# Antibody Fv variants against the molybdopterin synthase sulfur carrier subunit

The target was the molybdopterin synthase sulfur carrier subunit.

Target sequence: MIKVLFFAQTRELVGVDELQLDGEFDTVEAVRCHLVAQEGKWDLALEEGKLLAAVNQSIVPLEHPIQSGDEVAFFPPVTGG

Starting Fv, numbered sequentially along each chain: VH: QVQLQESGPGLVKPSETLSLTCTVSGFNISFYGWHWVRQAPGKGLEWLGVIYSETFPWYNTPFTSRLTISVDTSKNQFSLKLSSVTAADTAVYYCARDDYLTLDHWGQGTLVTVSS VL: EIVLTQSPDFQSVTPKEKVTITCRASQSVNDFLHWYQQKPDQSPKLLIKHATTLESGIPSRFSGSGSGTDFTLTINSLEAEDAATYYCQQSIQLRSTFGQGTKLEIK

Predicted complex (target, then binder):
């Protein structure tokens, strides 16, 4: 079980603060791809490029391994002002 | 342009709660993270905390029991409350915008003095 | 907690000289290390983001280098308005920290 958090603009786009995912995911990228596969708002919110991720409150690359019980947070694709 | 402005009482009595508001203009507050940073007179910058959504504030460890950071999206504001203050809490308090994990915009800062 | 240690704490400098300030992290912060300038009685201002990227509007005499644990801010030809205190900040952890600061004064 993985807890996924959405911060700032990413939270606004997906409309929720958090999700619980029951599947097995090897990496943060696997979680991103699973959510993006739902298309629509998920595809836009989690677009690869400027997306940042954290595992257990530390910033990590999308290839970072994850384990059951981890907390994964996604930061927004930024459009700078 | 993004502008941040701290507001609140400049004088707070010991043991009471310090309460500040940062008003954001030029941007929707829901799209970014928001920090509070303070600086005691003659001292360096001390990070207090950040909020990325109404549910997930993160605080500097010594402040976990006394600090609350919250967001009011209808007013485009975020706030700081620090309870049980002492003279050691006298400082200039800054609000700042988090963009890609950098503090790219800062408020002007407001001096809060804790004194009887 | 990640501790950032800056060197030197204070330096008296001459205009047009090259100035180097260092920041050492107690553990790797990858490139999530940022530099800020604070002039007397002013708010801090972002100079360098992600170790090496110059923030828009910052003069090209400023540059940053390093990754992991050892970082350097360089001012290649110091100007009088560069008299300020400089801080490094790590953001690899959501619970961020600042270095203690390096104060530059003009001789």
């Amino acid at each position: 079980m993985i807890k996924v958090l959405f911060f700032a603009q990413t939270r606004e786009l997906v409309g929720v603060d958090e999700l619980q995912l029951d599947g097995e995911f090897d990496t943060v990228e696997a979680v991103r791809c699973h959510l993006v596969a739902q298309e629509g708002k998920w595809d836009l919110a989690l677009e690869e490029g400027k997306l940042l991720a954290a595992v257990n409150q530390s910033i990590v690359p999308l290839e970072h391994p994850i384990q059951s019980g981890d907390e994964v947070a996604f930061f927004p694709p930024v459009t700078g002002g | 342009q993004v502008q941040l402005q701290e507001s609140g009482p400049g004088l707070v009595k010991p043991s009471e709660t310090l309460s500040l508001t940062c008003t954001v203009s030029g941007f929707n507050i829901s799209f970014y993270g928001w920090h509070w940073v303070r600086q005691a007179p003659g001292k360096g910058l001390e990070w207090l905390g950040v909020i990325y959504s109404e549910t997930f504030p993160w605080y500097n460890t010594p402040f976990t029991s006394r600090l609350t950071i919250s967001v009011d999206t209808s007013k485009n504001q975020f706030s700081l409350k620090l309870s049980s203050v002492t003279a050691a809490d006298t400082a200039v308090y800054y609000c700042a915008r988090d963009d890609y994990l950098t503090l790219d915009h800062w408020g002007q800062g407001t001096l809060v003095t804790v004194s009887s | 907690e990640i501790v950032l240690t800056q060197s030197p704490d204070f330096q008296s400098v001459t205009p047009k000289e090259k100035v180097t300030i260092t920041c050492r992290a107690s553990q790797s912060v990858n490139d999530f290390l940022h530099w800020y300038q604070q002039k007397p009685d002013q708010s801090p201002k972002l100079l360098i983001k992600h170790a090496t990227t110059l923030e828009s509007g910052i003069p090209s005499r400023f540059s940053g280098s390093g990754s992991g644990t050892d970082f350097t801010l360089t001012i290649n030809s110091l100007e009088a308005e560069d008299a300020a205190t400089y801080y490094c900040q790590q953001s690899i952890q959501l619970r961020s920290t600042f270095g203690q600061g390096t104060k530059l004064e003009i001789k």

All structures and effects described here were predicted by computation, and none was measured.

## Heavy-chain S53E + Y100M

The heavy-chain mutant S53E + Y100M was predicted to diminish binding sharply relative to the starting design, which remained the baseline. Tyr100 in CDR-H3 had rested against target Lys50 and Leu52 and hydrogen-bonded to the Lys50 backbone, while Ser53 in CDR-H2 only grazed target Asp17. The mutant could not be placed reliably on the target. Losing the tyrosine ring and bringing a negative charge near Asp17 were both plausible causes.

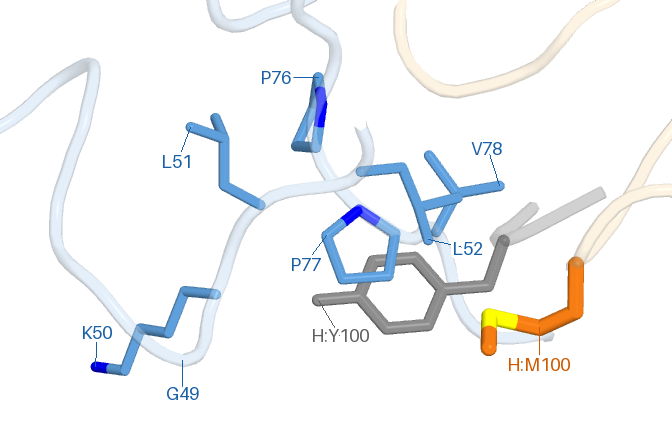
Heavy-chain Y100M near target Lys50, Leu52 and Val78, with the old side chain in gray, the new one in orange and target residues in blue. Here and below, any dashes link polar atoms that lie close in one sampled model; the discussion ignores those that don't recur across predictions.

## Heavy-chain F27S

Heavy-chain F27S was predicted to be harmless, but brought no gain and was not kept. Phe27 in CDR-H1 had leaned on Gly81 at the target's C-terminus, whereas serine found no lasting partner. Packing between heavy-chain Phe31 and target Gln9 also lapsed, suggesting that neither contact contributed much in this setting.

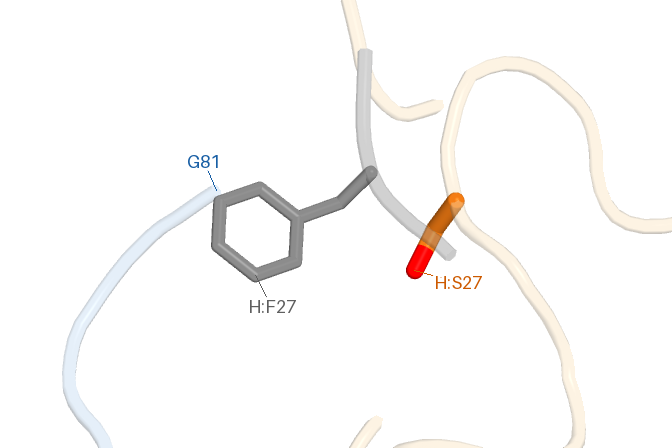
Heavy-chain F27S beside target Gly81.

## Light-chain I92A

Predicted binding was essentially unchanged by light-chain I92A, and the baseline stood. This CDR-L3 position formed a main-chain hydrogen bond with the backbone of target Ile59 both before and after the swap. Such a bond does not involve the side chain, which probably explained why isoleucine could be shortened without cost.

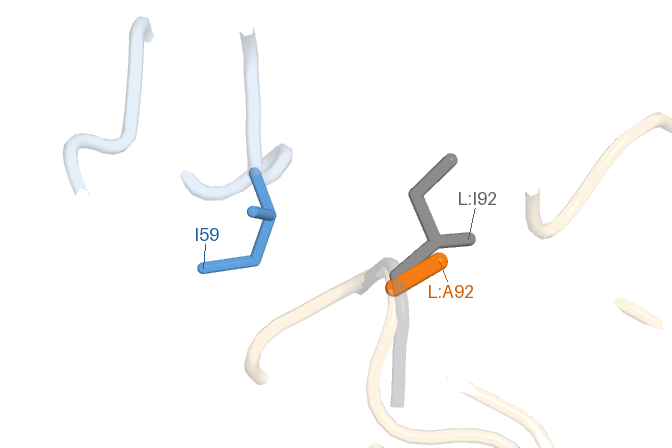
Light-chain I92A beside target Ile59.

## Heavy-chain S30Y + light-chain I92Y

Combining heavy-chain S30Y with light-chain I92Y gave a large predicted loss, and neither swap was retained. Ser30 in CDR-H1 had sat against Glu12 in a target helix, and Ile92 had bonded to the backbone of target Ile59. No dependable bound arrangement emerged for the mutant. A bulky ring may have crowded either site, since tolerance of alanine at position 92 did not imply room for tyrosine.

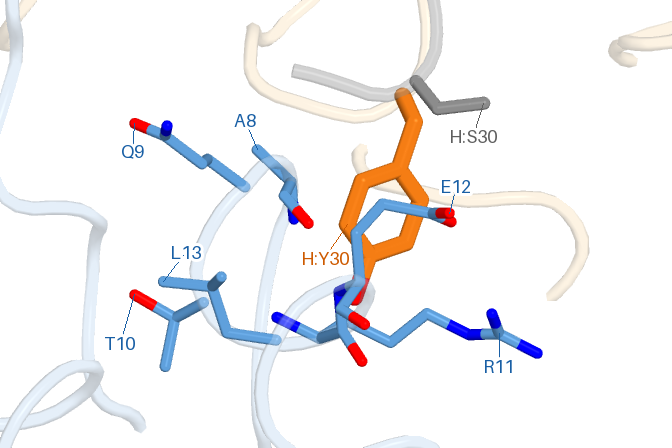
Heavy-chain S30Y laid onto the baseline pose, near target Gln9, Arg11 and Glu12.

## Heavy-chain Y32L + L101H

Heavy-chain Y32L + L101H was predicted to be very harmful and was set aside. In the baseline, Tyr32 of CDR-H1 touched target Val78, and Leu101 of CDR-H3 lay against target Leu52, Ile59 and Phe75. The mutant's position on the target was uncertain. A polar histidine seemed a poor match for that hydrophobic patch, although removal of the Tyr32 ring could also have contributed.

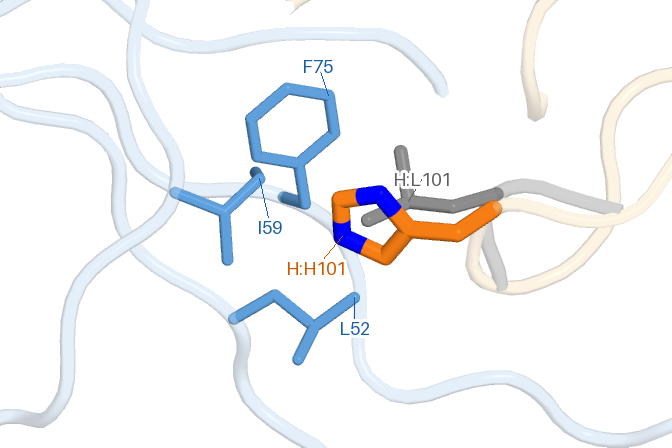
Heavy-chain L101H laid onto the baseline pose, with target Leu52, Ile59 and Phe75.

## Heavy-chain F27V + Y100F + L101V

A large predicted loss followed heavy-chain F27V + Y100F + L101V, leaving the baseline in place. The modelled complex was too uncertain to assign new contacts. Because Phe27 had already given up its contact with target Gly81 harmlessly, the CDR-H3 swaps were the likelier causes. Phenylalanine lacked the hydroxyl with which Tyr100 could bond to the target Lys50 backbone, and valine offered less reach than leucine toward the hydrophobic patch.

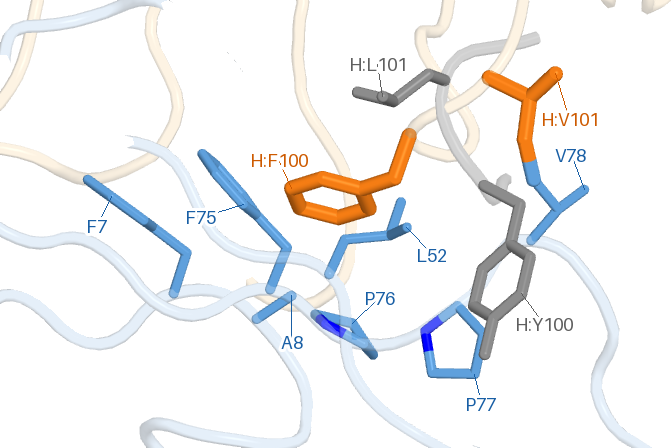
Heavy-chain Y100F + L101V with target Leu52, Phe75, Pro77 and Val78.

## Heavy-chain F56Y + light-chain I92Q

Heavy-chain F56Y together with light-chain I92Q was predicted to boost binding, and this mutant became the baseline. Phe56 in CDR-H2 had contacted target Leu5, Phe7, Asp17 and Glu18. Tyrosine preserved the packing against Leu5 and Phe7 and formed a hydrogen bond to Glu18. Light-chain Gln92 kept the main-chain bond to target Ile59 and also engaged that residue's backbone through its side chain. Each swap thus added polar bonding to an existing contact, and the benefit could not be assigned to either alone.

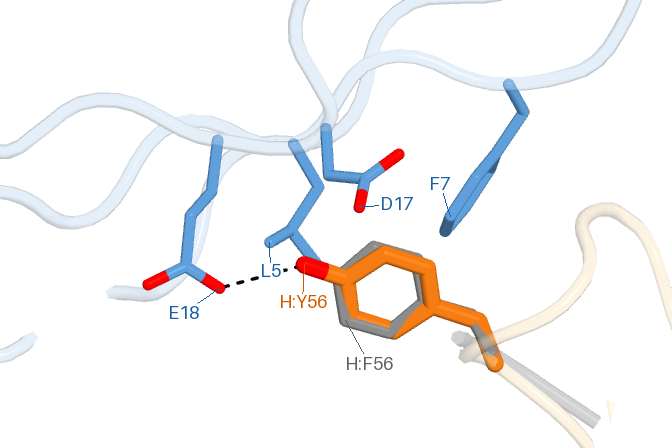
Heavy-chain F56Y with target Leu5, Phe7, Asp17 and Glu18.

## Heavy-chain L101W

On its own, heavy-chain L101W was predicted to diminish binding severely, so leucine was retained. Leu101 contacted target Leu52 and Ile59 in this baseline, but the tryptophan mutant yielded no trustworthy complex. Hydrophobic character alone appeared insufficient here, most likely because the broad, rigid indole did not fit the space that leucine occupied.

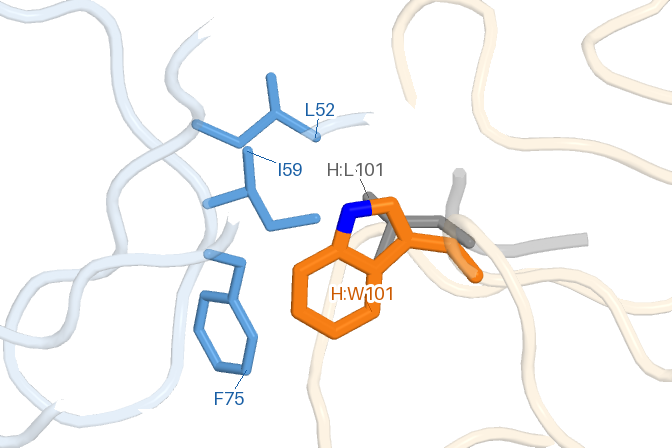
Heavy-chain L101W with target Leu52, Ile59 and Phe75.

## Heavy-chain E54P

Heavy-chain E54P produced a predicted gain and was carried forward. Glu54 in CDR-H2 had made no persistent contact with the target, whereas proline settled against target Arg11. Although glutamate and arginine carry opposite charges, they had formed no stable salt bridge that the swap could break. Proline may have helped through its new packing, by restricting the loop backbone, or both.

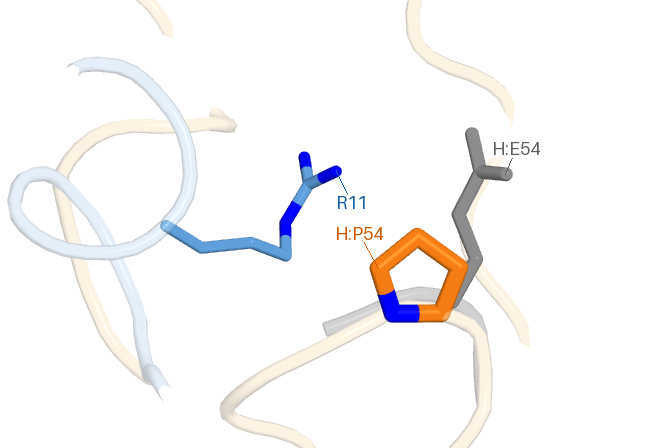
Heavy-chain E54P beside target Arg11.

## Heavy-chain S53K + R97F

The heavy-chain pair S53K + R97F was predicted to be highly harmful and was dropped. Ser53 lay against target Phe7 in the baseline, and Arg97 at the base of CDR-H3 brushed target Gly80 and Gly81. No binding mode could be assigned with confidence afterward. Lysine may have been too long for its site, and phenylalanine removed a positive charge near the target's C-terminus, but these effects were not separated.

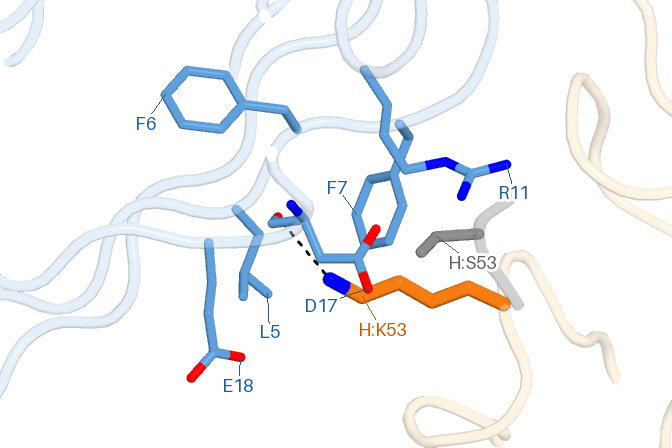
Heavy-chain S53K near target Phe7, Arg11 and Asp17.

## Heavy-chain F31D + W58L + light-chain T52S

Heavy-chain F31D + W58L, combined with light-chain T52S, gave a large predicted gain, and all three swaps entered the baseline. Phe31 in CDR-H1 had rested on target Gln9 and Glu12. Aspartate gave up Glu12 but stayed against Gln9 and formed a backbone-to-backbone hydrogen bond with it. In CDR-H2, Leu58 kept the tryptophan's packing against target Gln57, while losing its hydrogen bond to that residue and its contact with target Phe7.

Nearby, heavy-chain Tyr56 exchanged its bond to target Glu18 for bonds to Gln57 and Glu71, and also packed against Glu71. The smaller residue at position 58 may have allowed this rearrangement. Light-chain position 52 had no stable target contact before or after, making the heavy-chain swaps the likelier contributors, though none was tested alone.

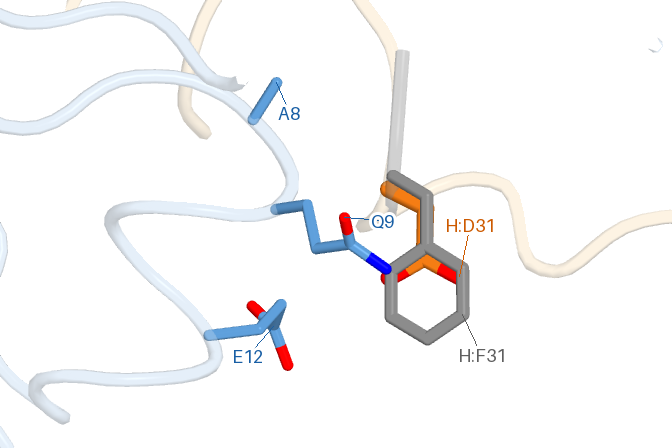
Heavy-chain F31D with target Ala8, Gln9 and Glu12.

## Heavy-chain Y56W + Y100L

Predicted binding fell steeply with heavy-chain Y56W + Y100L, and both tyrosines were kept. Trp56 still covered target Leu5 and Phe7 and touched Gln57, but the hydrogen bonds to Gln57 and Glu71 were gone. Leu100 reached only target Val78, giving up the packing against Lys50, Leu52 and Pro77 and the bond to the Lys50 backbone. Heavy-chain Asp99 also lost its bond to the backbone of target Gly80. The pattern suggested that hydrophobic bulk could not replace a hydroxyl-bearing ring at one or both sites.

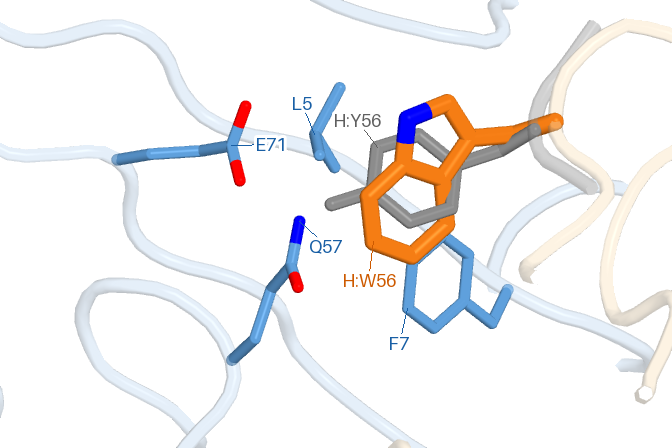
Heavy-chain Y56W with target Leu5, Phe7, Gln57 and Glu71.

## Heavy-chain Y56E

Heavy-chain Y56E was predicted to diminish binding and was not adopted. Glutamate remained against target Leu5 and Phe7 and gained a salt bridge with Lys3. However, it lost the tyrosine's bonds to target Gln57 and Glu71 and placed a negative charge close to Glu18 and Glu71. Elsewhere in the loop, heavy-chain Ser53 gained contact with target Phe7, and heavy-chain Thr55 lost its bond to target Asp17. Repulsion and lost hydrogen bonds apparently outweighed the salt bridge.

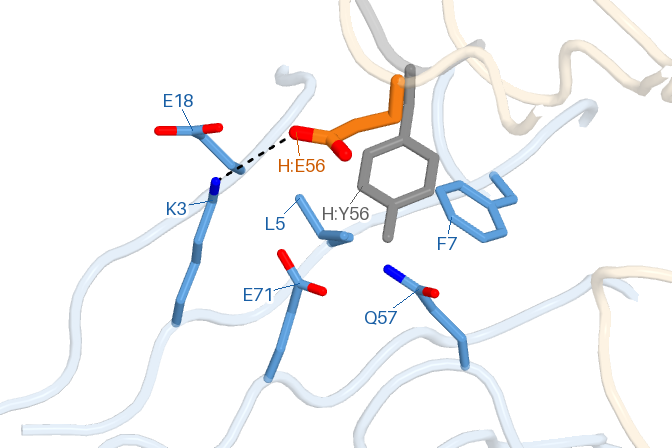
Heavy-chain Y56E among target Lys3, Leu5, Phe7, Glu18 and Glu71.

## Heavy-chain Y52K + P54E + light-chain S91R

The mutant carrying heavy-chain Y52K + P54E and light-chain S91R showed a large predicted loss and was discarded. Tyr52 in CDR-H2 had packed against target Phe7 and Phe75 and shared a main-chain hydrogen bond with Ala8. Pro54 had touched target Arg11, and Ser91 in CDR-L3 had skimmed target Ile59. The new contacts could not be established. Restoring Glu54 undid a favorable swap, and placing lysine and arginine beside hydrophobic target residues may have added to the cost.

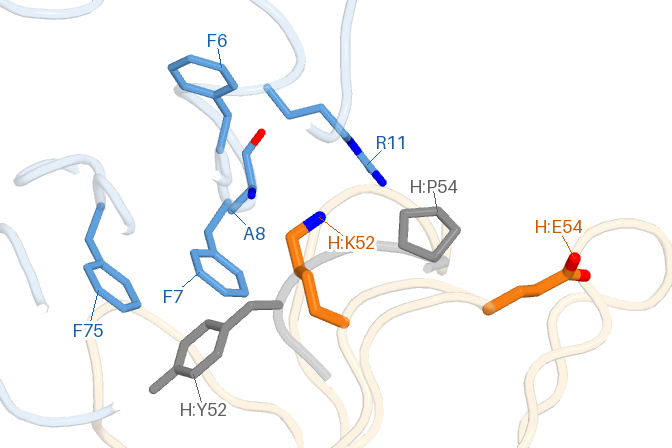
Heavy-chain Y52K + P54E with target Phe7, Ala8, Arg11 and Phe75.

## Heavy-chain R97T + light-chain L94S

Heavy-chain R97T with light-chain L94S was predicted to be very harmful, so the baseline was unchanged. Arg97 had hydrogen-bonded to the backbone of target Gly81. Leu94 in CDR-L3 had paired its backbone with that of target Gln57 and nestled against Gln57, Ile59 and Phe75. The mutant lacked a well-defined placement. Serine would be expected to cover less of this largely hydrophobic surface, and threonine was probably too short to reach Gly81.

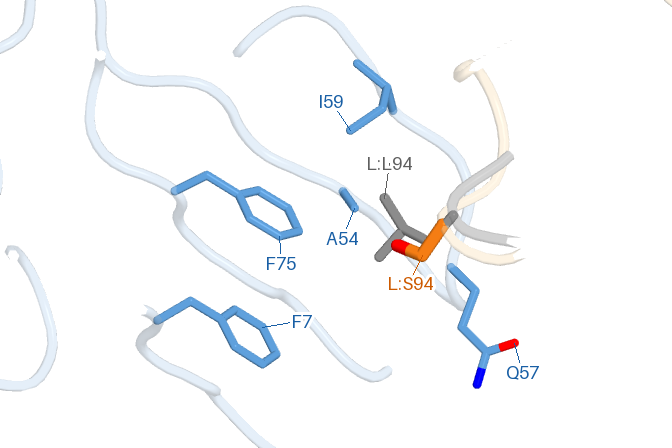
Light-chain L94S with target Gln57, Ile59 and Phe75.

## Heavy-chain N28S

Heavy-chain N28S was neutral for predicted binding and was not carried forward. Neither asparagine nor serine at this CDR-H1 position engaged the target consistently. The result was in keeping with an exchange of small polar residues outside the contact surface.

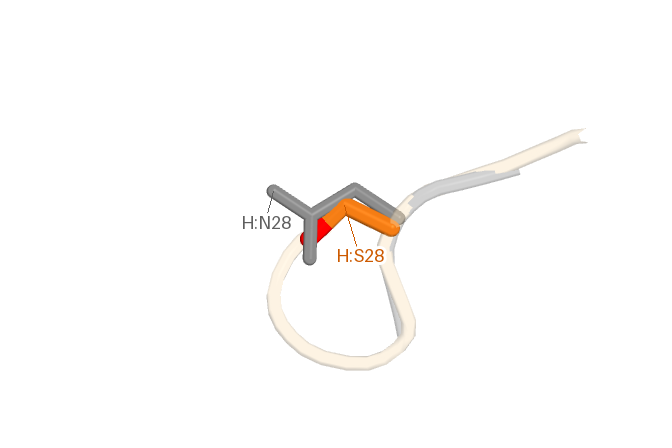
Heavy-chain N28S, with no target residue near enough to be drawn.

## Heavy-chain S53H

The single heavy-chain swap S53H led to a predicted loss, and serine stayed. Ser53 had made only glancing contact with target Phe6, Arg11 and Asp17. Histidine packed against target Phe7 and Asp17 and bonded to the Asp17 backbone, but heavy-chain Pro54 lost its contact with target Arg11 and heavy-chain Thr55 its bond to Asp17. The larger side chain seemed to gain its contacts by displacing its neighbors in the loop.

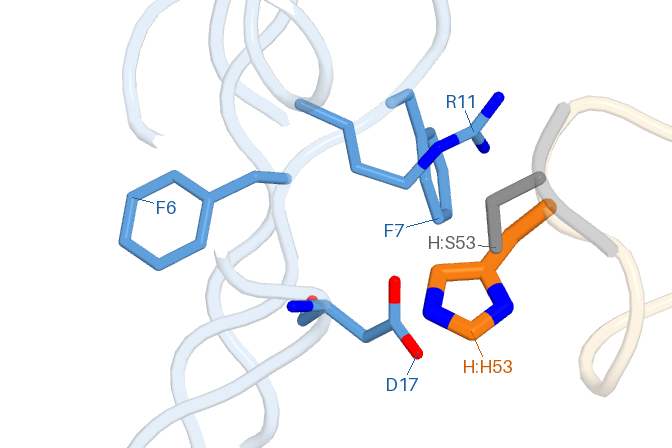
Heavy-chain S53H with target Phe6, Phe7, Arg11 and Asp17.

## Heavy-chain S53R + Y56R

Heavy-chain S53R + Y56R was predicted to diminish binding greatly and was rejected. Arg56 held none of the tyrosine's contacts with target Leu5, Phe7, Gln57 and Glu71. The main-chain bond to target Ala8 passed from heavy-chain Tyr52 to Arg53. Heavy-chain Pro54 came to touch target Asp17, while Thr55 beside it lost its Asp17 bond and met target Phe7. Heavy-chain Tyr100 also lost contact with target Pro77. Together, these changes suggested that CDR-H2 had slipped along the target surface.

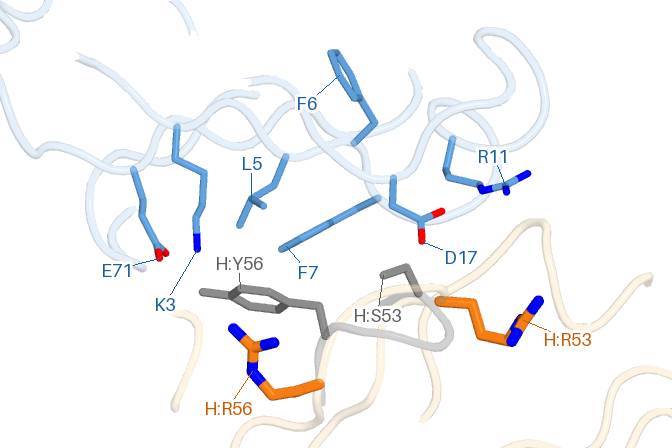
Heavy-chain S53R + Y56R with target Leu5, Phe7, Arg11, Asp17 and Glu71.

## Final design: heavy-chain F31D + E54P + F56Y + W58L + light-chain T52S + I92Q

The best design overall carried heavy-chain F31D + E54P + F56Y + W58L and light-chain T52S + I92Q. It showed a large predicted gain over the starting Fv, and its interface was modelled with confidence.

Final sequence: VH: QVQLQESGPGLVKPSETLSLTCTVSGFNISDYGWHWVRQAPGKGLEWLGVIYSPTYPLYNTPFTSRLTISVDTSKNQFSLKLSSVTAADTAVYYCARDDYLTLDHWGQGTLVTVSS VL: EIVLTQSPDFQSVTPKEKVTITCRASQSVNDFLHWYQQKPDQSPKLLIKHASTLESGIPSRFSGSGSGTDFTLTINSLEAEDAATYYCQQSQQLRSTFGQGTKLEIK

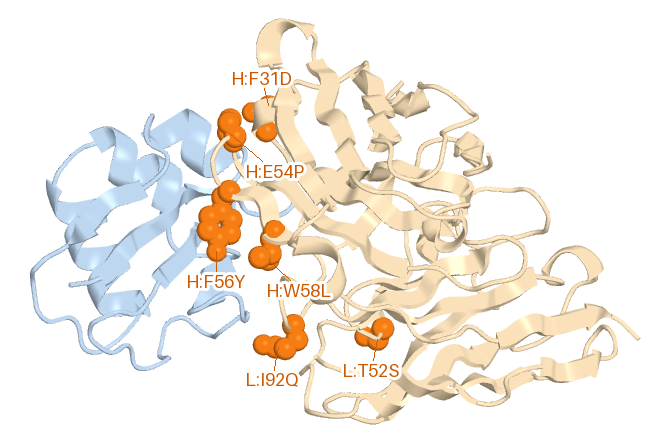
The whole final complex, with the target in pale blue, the binder in pale orange and side chains that differ from the start as orange spheres.

The predictions favored a binder that covered target Phe7, Leu52, Ile59 and Phe75 with well-fitted hydrophobic groups, supplied by heavy-chain Tyr52 and Leu101 and light-chain Phe32 and Leu94. Around this patch they favored tyrosine at heavy-chain positions 56 and 100, where the rings packed while the hydroxyls could reach target Gln57 and Glu71, and the Lys50 backbone, respectively. Proline was preferred at heavy-chain position 54, next to a small serine at 53. Single swaps supported the choices at heavy-chain positions 53, 54, 56 and 101, while the others rested on combined swaps or modelled contacts.

The favored design also made backbone hydrogen bonds from heavy-chain Asp31 and Tyr52 to target Gln9 and Ala8, and from light-chain Gln92 and Leu94 to target Ile59 and Gln57. Heavy-chain Leu58 lay against target Gln57, and the polar heavy-chain residues Tyr32, Arg97 and Asp99 held the target's tail from Thr79 to Gly81.

The predictions argued against enlarging heavy-chain Ser53, placing a charge at heavy-chain position 56, removing the hydroxyl of heavy-chain Tyr100, or altering the size or polarity of heavy-chain Leu101. A new contact, even a salt bridge, did not ensure a predicted gain when it came at the expense of the surrounding hydrogen bonds and packing.